Student: The target is an Actinomycetota protein of the polyketide cyclase / dehydrase and lipid transport family, and the binder is an antibody Fv.

Target: MEKIRAEIVDTGIELFYKTQLDIKAPAKVIFDLIADPKNHQKIDGSGMLKGELKAPDRLYLGASFGMKMKYVIPYIIKNHVVEFEENKSLAWRHLMHNVWRYELVELDPRTTRVIQTWDGRKARSKWWVSDSYQWVPRAMAKTLVRLKEMAEKQVS

Starting binder: VH: EVQLVQSGAEVKKPGASVKVSCKASGYEDEAAPTHWVRQAPGQGLEWIGGILWAYNKRVYRRKFQGRVTMTADTSTSTVYMELSSLRSEDTAVYYCAREGEFPGFLVWGQGTLVTVSS VL: DVQVTQSPSSLSASVGDRVTITCRSSQSLLDDNGNNTLSWYLHKPGKAPQLLIYEASNRASGVPDRFSGSGSGTDFTLTISSLQPEDFATYYCMQDLQKPLTFGQGTKVEIK

The two are predicted to dock like this:
Amino acid sequence: MEKIRAEIVDTGIELFYKTQLDIKAPAKVIFDLIADPKNHQKIDGSGMLKGELKAPDRLYLGASFGMKMKYVIPYIIKNHVVEFEENKSLAWRHLMHNVWRYELVELDPRTTRVIQTWDGRKARSKWWVSDSYQWVPRAMAKTLVRLKEMAEKQVS
Amino acid sequence: EVQLVQSGAEVKKPGASVKVSCKASGYEDEAAPTHWVRQAPGQGLEWIGGILWAYNKRVYRRKFQGRVTMTADTSTSTVYMELSSLRSEDTAVYYCAREGEFPGFLVWGQGTLVTVSS
Amino acid sequence: DVQVTQSPSSLSASVGDRVTITCRSSQSLLDDNGNNTLSWYLHKPGKAPQLLIYEASNRASGVPDRFSGSGSGTDFTLTISSLQPEDFATYYCMQDLQKPLTFGQGTKVEIK
């Protein structure tokens, strides 16, 4: 049984994690999946995301969207879109200022390199996120694999 | 906006425990830390510790380690602080406080007077 | 632990006076992002503390313009440009660079 794996890229920088995966789909297909908050639970590699809450049908710059989460106990977070360049990049942060970002680099009309980063360098208090290295890179890598599966199914 | 409402005043004997509640009202981002700060009579403000319930993380000032426990009930949007083995010097007003979008304790509860008398 | 020390411990002033309170840290409060991890609070008996200034120099929402913060690194100042009757209170600085979070001992501003 062959498993698809995203690359975890060693940035050499604390609290800054990067993963990437080439996905056989145009950038627009991939971006539209990410820009729809209803898909976030479907691709979530952390197992913590349980659904959206008070989210628009499609994200846009400055949009707010809630997520229902469960780690040990259920809780709610609110995200804010801080970067939105159609078919190229989408990023959001929550109250602690950690930033989740997707960057899409179209290698050819049918293949896109998807880069996902988590940036905790501007976190308000770094000790609250000091153990993020234990789970964030793996969660992002799983998310990219699920995103690949979903995007390639749409174009097949 | 978010408001914090604390439980009422308590009178305790030395050696007892007290559990103070801090209920948030309205929709909120539960990823922000909640802190506890006290003020004893004639004294300044003293940080006790904090809880970030979203990540199941707690931090306590060393002098309270082993005597303080902070918990949360997200179904009621309530954070609790329990202080055990009470001493007379634990007599104080206890505040809960919550960070906003920027650092600093933006939202405070009204305070809970805990009196420990022999 | 990071210590913060306020000066003076108390002062007497009249309405309209310019008031200056200092806070000195035992180590630099600059974080890795270049932000000063220092906040100022106002506290009146029987009331909850109120955030005035965050990150050394930024006024919290709803705080009057007469309050300003300055300084960087180890030395910080809270200034009240023209003292008002409602400003008689105890003022605290707090550092949040590292745990435990620590407050200054307080500065009581009293009517002359």
């Amino acid at each position: 049984m062959e498993k698809i794996r995203a690359e975890i890229v060693d940035t050499g920088i604390e609290l800054f994690y990067k993963t990437q995966l080439d996905i056989k789909a145009p950038a627009k297909v991939i971006f539209d999946l990410i820009a729809d908050p209803k898909n976030h639970q479907k691709i979530d590699g952390s197992g913590m995301l349980k659904g959206e809450l008070k989210a628009p049908d499609r994200l846009y710059l400055g949009a707010s969207f809630g997520m229902k989460m469960k780690y040990v106990i259920p809780y709610i977070i609110k995200n804010h879109v801080v970067e939105f360049e159609e078919n190229k990049s989408l990023a959001w942060r929550h109250l602690m200022h950690n930033v989740w970002r997707y960057e899409l680099v179209e290698l050819d009309p049918r293949t896109t390199r998807v880069i996902q980063t988590w940036d905790g360098r501007k976190a308000r208090s770094k000790w609250w996120v000091s153990d993020s290295y234990q789970w964030v890179p793996r969660a992002m890598a799983k998310t990219l694999v699920r995103l690949k599966e979903m995007a390639e199914k749409q174009v097949s | 906006e978010v408001q914090l409402v604390q439980s009422g005043a308590e009178v305790k004997k030395p050696g007892a425990s007290v559990k103070v509640s801090c209920k948030a009202s309205g929709y909120e981002d539960e990823a922000a830390p909640t802190h506890w700060v006290r003020q004893a009579p004639g004294q300044g403000l003293e940080w006790i510790g904090g809880i970030l319930w979203a990540y199941n993380k707690r931090v306590y000032r060393r002098k309270f380690q082993g005597r303080v426990t902070m918990t949360a009930d997200t179904s009621t949007s309530t954070v609790y602080m329990e202080l055990s083995s009470l001493r007379s010097e634990d007599t104080a007003v206890y505040y809960c406080a919550r960070e906003g979008e920027f650092p600093g304790f933006l939202v405070w509860g009204q305070g809970t007077l805990v009196t420990v008398s022999s | 632990d990071v210590q913060v020390t306020q000066s003076p411990s108390s002062l007497s002033a009249s309405v309209g006076d310019r008031v200056t309170i200092t806070c000195r840290s035992s180590q630099s409060l600059l974080d890795d992002n270049g932000n000063n991890t220092l906040s100022w609070y106002l506290h009146k008996p029987g009331k909850a503390p109120q955030l005035l200034i965050y990150e050394a120099s930024n006024r919290a929402s709803g705080v009057p313009d007469r309050f300003s913060g300055s300084g960087s690194g180890t030395d910080f100042t809270l200034t009240i440009s023209s003292l008002q009757p409602e400003d008689f209170a105890t003022y605290y600085c707090m550092q949040d660079l590292q745990k435990p979070l620590t407050f200054g001992q307080g500065t009581k501003v009293e009517i002359k």

Where is the site?

Tutor: It spans a strand from P74 to K78, a patch from R93 to N98, and a loop and helix from R121 to D131. Numbering is sequential along each chain. Binder residues are marked heavy or light, and the rest are the target's. All structures and binding effects here are computed, not measured.

Student: Heavy Y55 hydrogen-bonds to H94, while heavy E101 salt-bridges R93 and contacts L95 and H97. Say we introduce heavy Y55F and E101R. Gain, loss, or no real change?

Tutor: A predicted loss, with no reliable pose. Removing the hydroxyl or placing a positive charge near R93 could each be responsible.

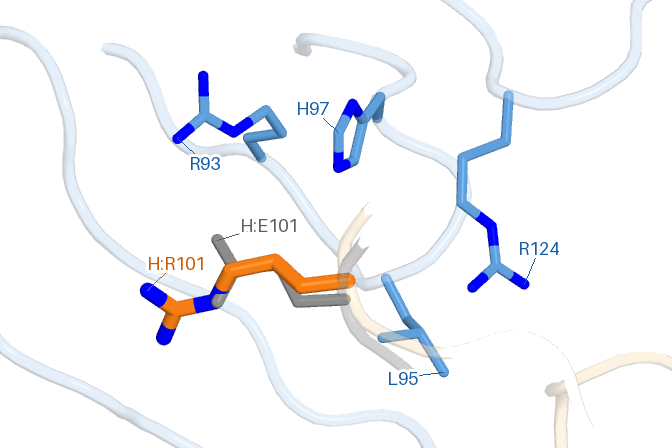
Heavy E101R near R93, L95, H97 and R124, with the old side chain gray, the new one orange and target residues blue. Throughout, dashed lines are the polar contacts of just the one model drawn; the discussion ignores those that don't recur across predictions.

Student: Heavy G50 grazes W128, and heavy Y55 bonds to H94. Are heavy G50E and Y55W likely to strengthen binding?

Tutor: No, they probably weaken it greatly. The pose is uncertain, but either larger side chain might crowd the interface.

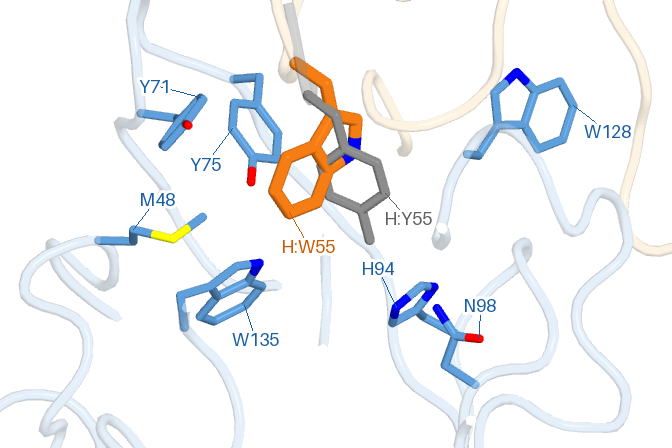
Heavy Y55W among target residues including Y75, H94, N98 and W128.

Student: Heavy Y27 brushes K78, and heavy E99 salt-bridges R124. After heavy Y27M and E99W, how well does it bind?

Tutor: Probably about as well as before, so the start remains our baseline. The methionine brushes I76 and the tryptophan rests on S125. Light E55 now pairs with R124, perhaps making up for the lost bridge.

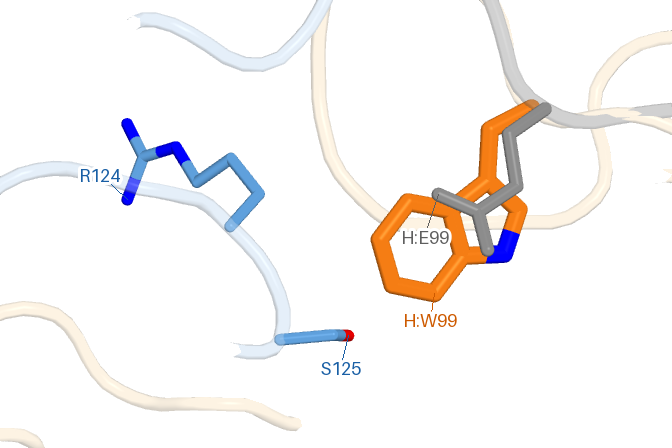
Heavy E99W beside R124 and S125.

Student: Heavy G50 and L52 meet W128, the glycine only faintly, and heavy F102 lies against H97. Do heavy G50M, L52H and F102L bring gain, loss, or no change?

Tutor: A large predicted loss. Crowding near W128 is plausible, but no dependable pose shows the cause.

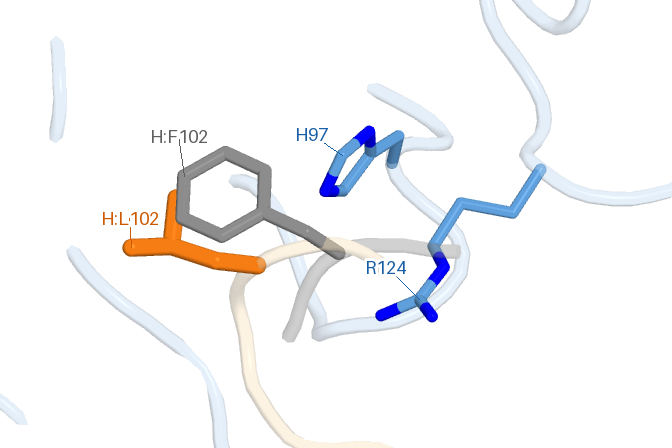
Heavy F102L beside H97 and R124.

Student: Heavy L52 contacts W128, heavy R58 has no stable partner, and light N33 touches K122 and bonds to R121's backbone. Are heavy L52W, heavy R58Y and light N33D likely to help?

Tutor: No, binding is probably far weaker. The pose is again unresolved, though tryptophan may be too bulky beside W128.

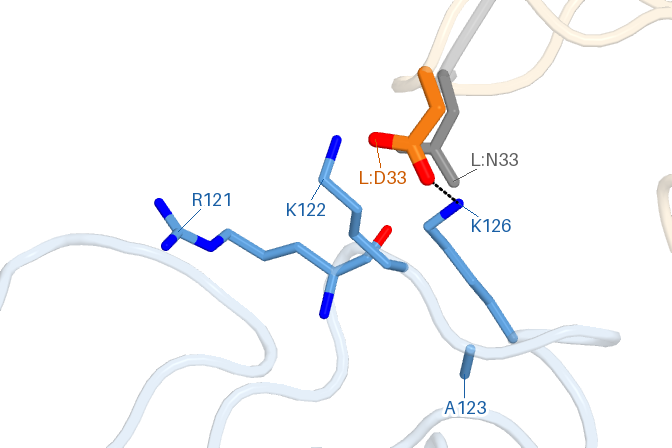
Light N33D near R121, K122, A123 and K126.

Student: Light K99 hardly reaches W127. How is binding after light K99L?

Tutor: Probably better, and this becomes the baseline. Leucine settles against W127, which heavy V59 releases, and heavy Y55 gains V129. A nonpolar side chain likely suits the indole ring better than lysine does.

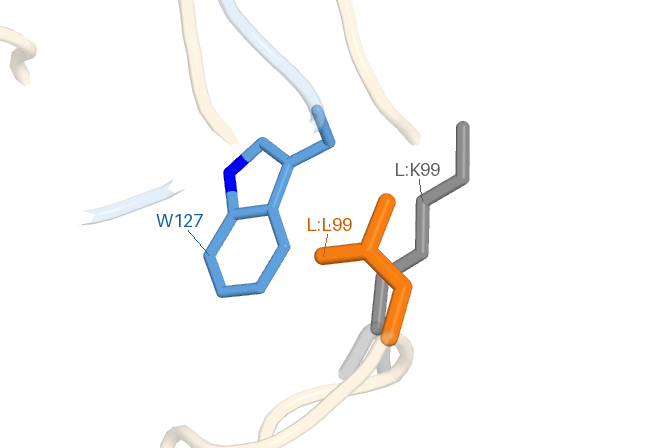
Light K99L beside W127.

Student: Heavy D29 touches I77, K78 and L95, and heavy W53 touches Y75. Say we make heavy D29E and W53V. Gain, loss, or neither?

Tutor: A predicted gain, and both carry forward. Valine contacts I73 as well as Y75. Heavy E29 only skims I76, while heavy E30 takes over I77 and K78. The compact valine may fit better, but this round cannot separate the mutations.

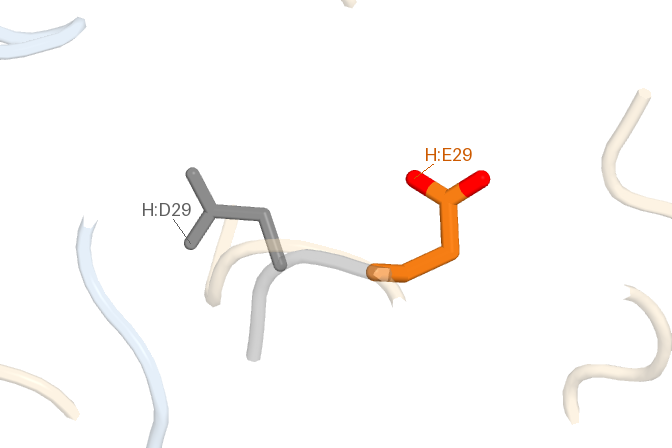
Heavy D29E, with the old binder overlaid on the new pose.

Student: Heavy E30 now contacts I77, K78 and L95, bonding to K78's backbone, and heavy H35 touches W128. Are heavy E30I and H35I likely to strengthen binding?

Tutor: No, they probably weaken it sharply. Heavy I30 lies on Y75, heavy I35 has no lasting contact, and heavy A31 loses its backbone bond to I76. Losses at either the strand or W128 could explain it.

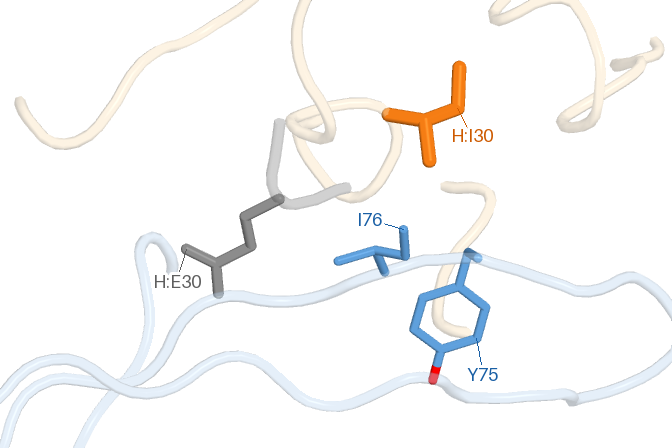
Heavy E30I near Y75 and I76, with the old binder overlaid on the new pose.

Student: Heavy E29 skims I76, and heavy F102 skims R124. After heavy E29D and F102Y, how well does it bind?

Tutor: Probably much as before, so neither stays. Aspartate bonds to K78's backbone, and the tyrosine's backbone bonds to R124. Heavy E30 shifts from K78 to I76, suggesting mostly an exchange of contacts.

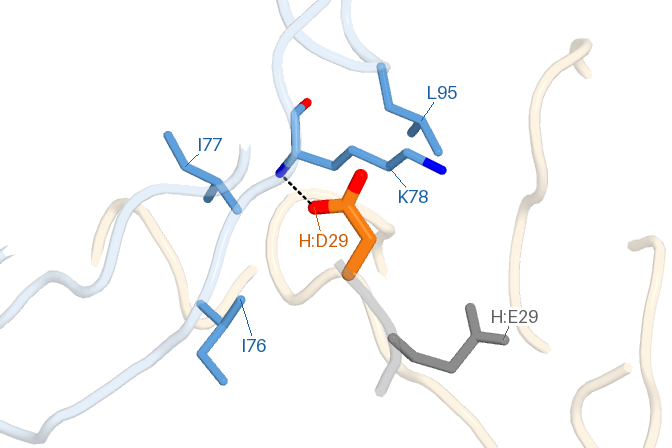
Heavy E29D near I76, I77, K78 and L95, with the old binder overlaid on the new pose.

Student: Take heavy E30H alone, replacing the glutamate on I77, K78 and L95. Gain, loss, or no real change?

Tutor: No real change is predicted. Histidine touches Y75 and bonds to I76's backbone, while heavy E29 picks up K78. The negative charge seems dispensable when strand bonding persists.

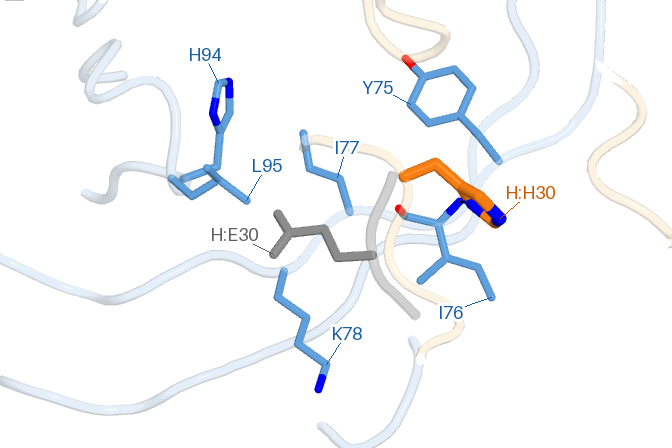
Heavy E30H beside Y75 through K78, H94 and L95.

Student: Heavy L52 sits against M96 and W128. Is heavy L52N likely to strengthen binding?

Tutor: No, it is probably neutral, and the baseline stands. Asparagine keeps W128 but drops M96, so that contact appears unnecessary from this position.

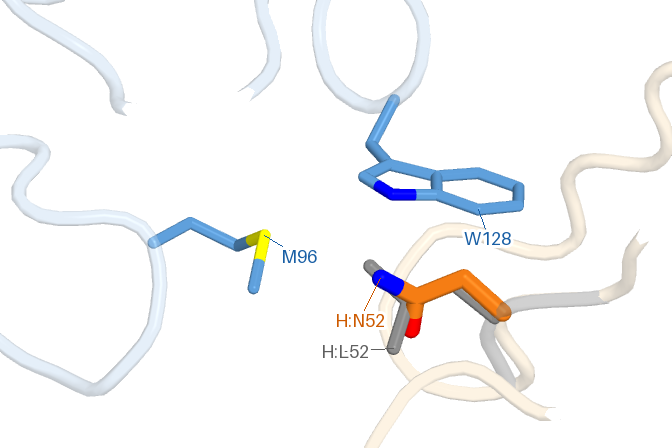
Heavy L52N beside M96 and W128.

Student: With heavy L52 still on M96 and W128, and heavy F102 grazing R124, how is binding after heavy L52V and F102Q?

Tutor: Probably far weaker. Valine keeps W128, glutamine grazes R124, and heavy E30 leaves I77 and K78. Neutral rounds show similar shifts, so the contacts don't explain this.

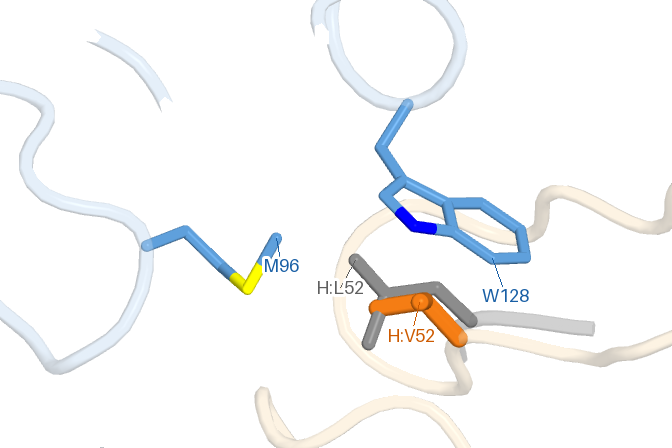
Heavy L52V beside M96 and W128.

Student: Heavy P103 rests on R124, light N33 bonds to K122's backbone, and light D96 brushes W127. Say we make heavy P103D with light N33M and D96L. Gain, loss, or neither?

Tutor: A predicted loss, although the aspartate salt-bridges R124. Methionine touches K122 without the hydrogen bond, and leucine still only brushes W127. Losing that bond or proline's rigidity may outweigh the bridge.

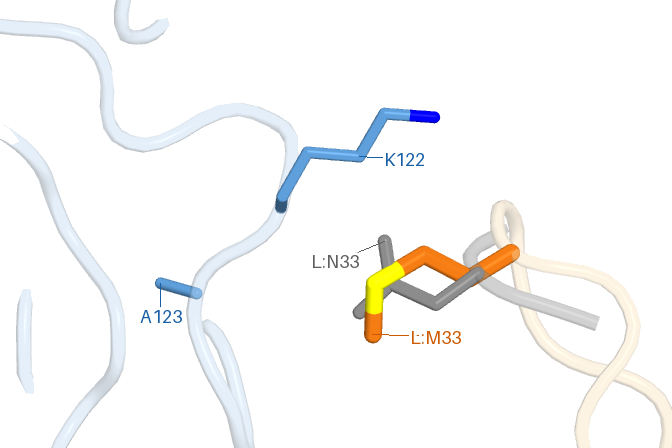
Light N33M beside K122 and A123.

Student: Heavy E29 skims I76, heavy L52 contacts M96 and W128, and heavy F102 grazes R124. Are heavy E29D, L52N and F102V likely to strengthen binding?

Tutor: Yes, a gain is predicted, and all three enter the baseline. Aspartate bonds to K78's backbone as heavy E30 bonds to I76's. Asparagine keeps W128, and valine scarcely meets R124. The first two mutations also appear in neutral rounds, so the valine or the combination may matter, but neither is isolated.

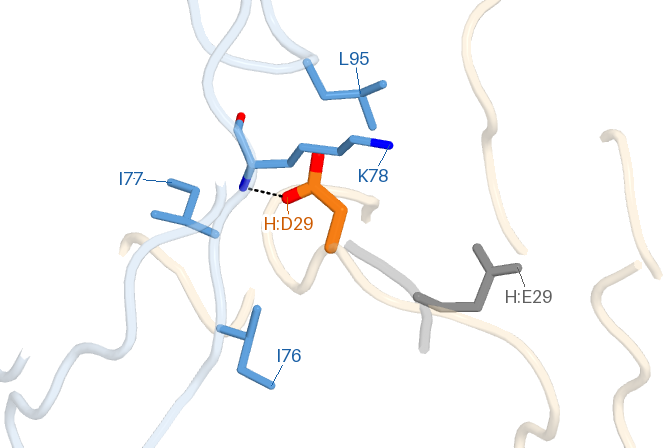
Heavy E29D near I76, I77, K78 and L95, with the old binder overlaid on the new pose.

Student: Heavy D29 now holds K78's backbone. After heavy D29I, how well does it bind?

Tutor: Probably far less well. Isoleucine finds no stable contact, heavy E30 loses its backbone pairing with I76, and heavy A31 and V53 leave I77 and Y75. A branched, nonpolar residue here seems to unsettle the whole strand contact.

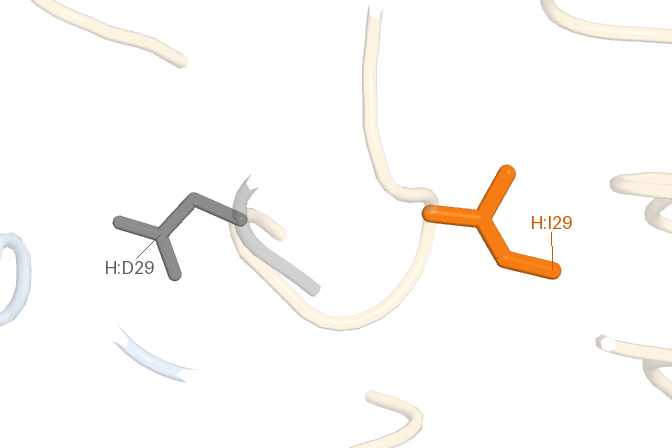
Heavy D29I, with the old binder overlaid on the new pose.

Student: Heavy A31 touches I77, and heavy A54 lies against Y75, bonding through its own backbone. With heavy A31V and A54M, gain, loss, or no change?

Tutor: A predicted loss. Valine meets Y75 and pairs with I76's backbone, and methionine reaches Y75, I77, H94 and M96. Yet heavy D29 cedes K78 to heavy E30, so the added bulk may displace that loop unfavorably.

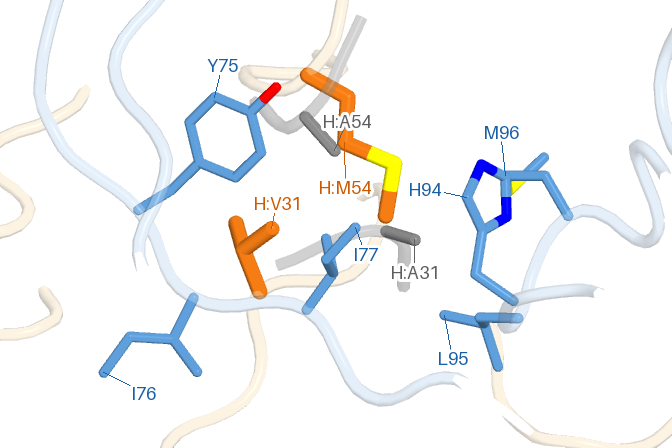
Heavy A54M and A31V near Y75 through I77 and H94 through M96.

Student: Which design is best overall?

Tutor: The one carrying heavy L52N, W53V and F102V plus light K99L, with heavy D29 restored. Its predicted binding is far better than the start's, and its interface is confidently modelled.

Final binder: VH: EVQLVQSGAEVKKPGASVKVSCKASGYEDEAAPTHWVRQAPGQGLEWIGGINVAYNKRVYRRKFQGRVTMTADTSTSTVYMELSSLRSEDTAVYYCAREGEVPGFLVWGQGTLVTVSS VL: DVQVTQSPSSLSASVGDRVTITCRSSQSLLDDNGNNTLSWYLHKPGKAPQLLIYEASNRASGVPDRFSGSGSGTDFTLTISSLQPEDFATYYCMQDLQLPLTFGQGTKVEIK

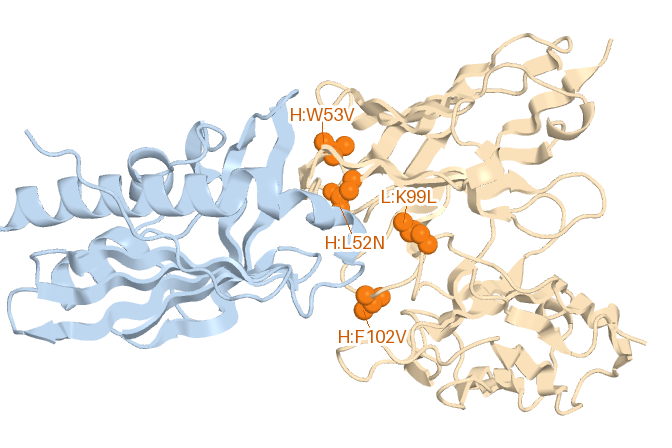
The final complex, with the target pale blue, the binder pale orange and side chains differing from the start as orange spheres.

Student: What does this target want from a binder?

Tutor: Along the strand, the predictions favor hydrogen bonds to the backbones of K78 and I76, supplied by heavy D29 and E30. Compact heavy A31, V53 and A54 cover I77 and Y75. At the helix, they favor nonpolar light L99 on W127, and leucine or asparagine at heavy 52 against W128.

The best model also keeps heavy Y55 bonded to H94 and N98, light N33 bonded to K122's backbone, and opposite charges paired: heavy E101 with R93, heavy K57 with D131, and the apparently replaceable heavy E99 with R124.

The clearest thing to avoid is isoleucine at heavy 29. Less certainly, because those mutations come in groups, the predictions disfavor bulk at heavy 31, 50 and 54, replacing heavy Y55 or light N33, and reversing heavy E101's charge.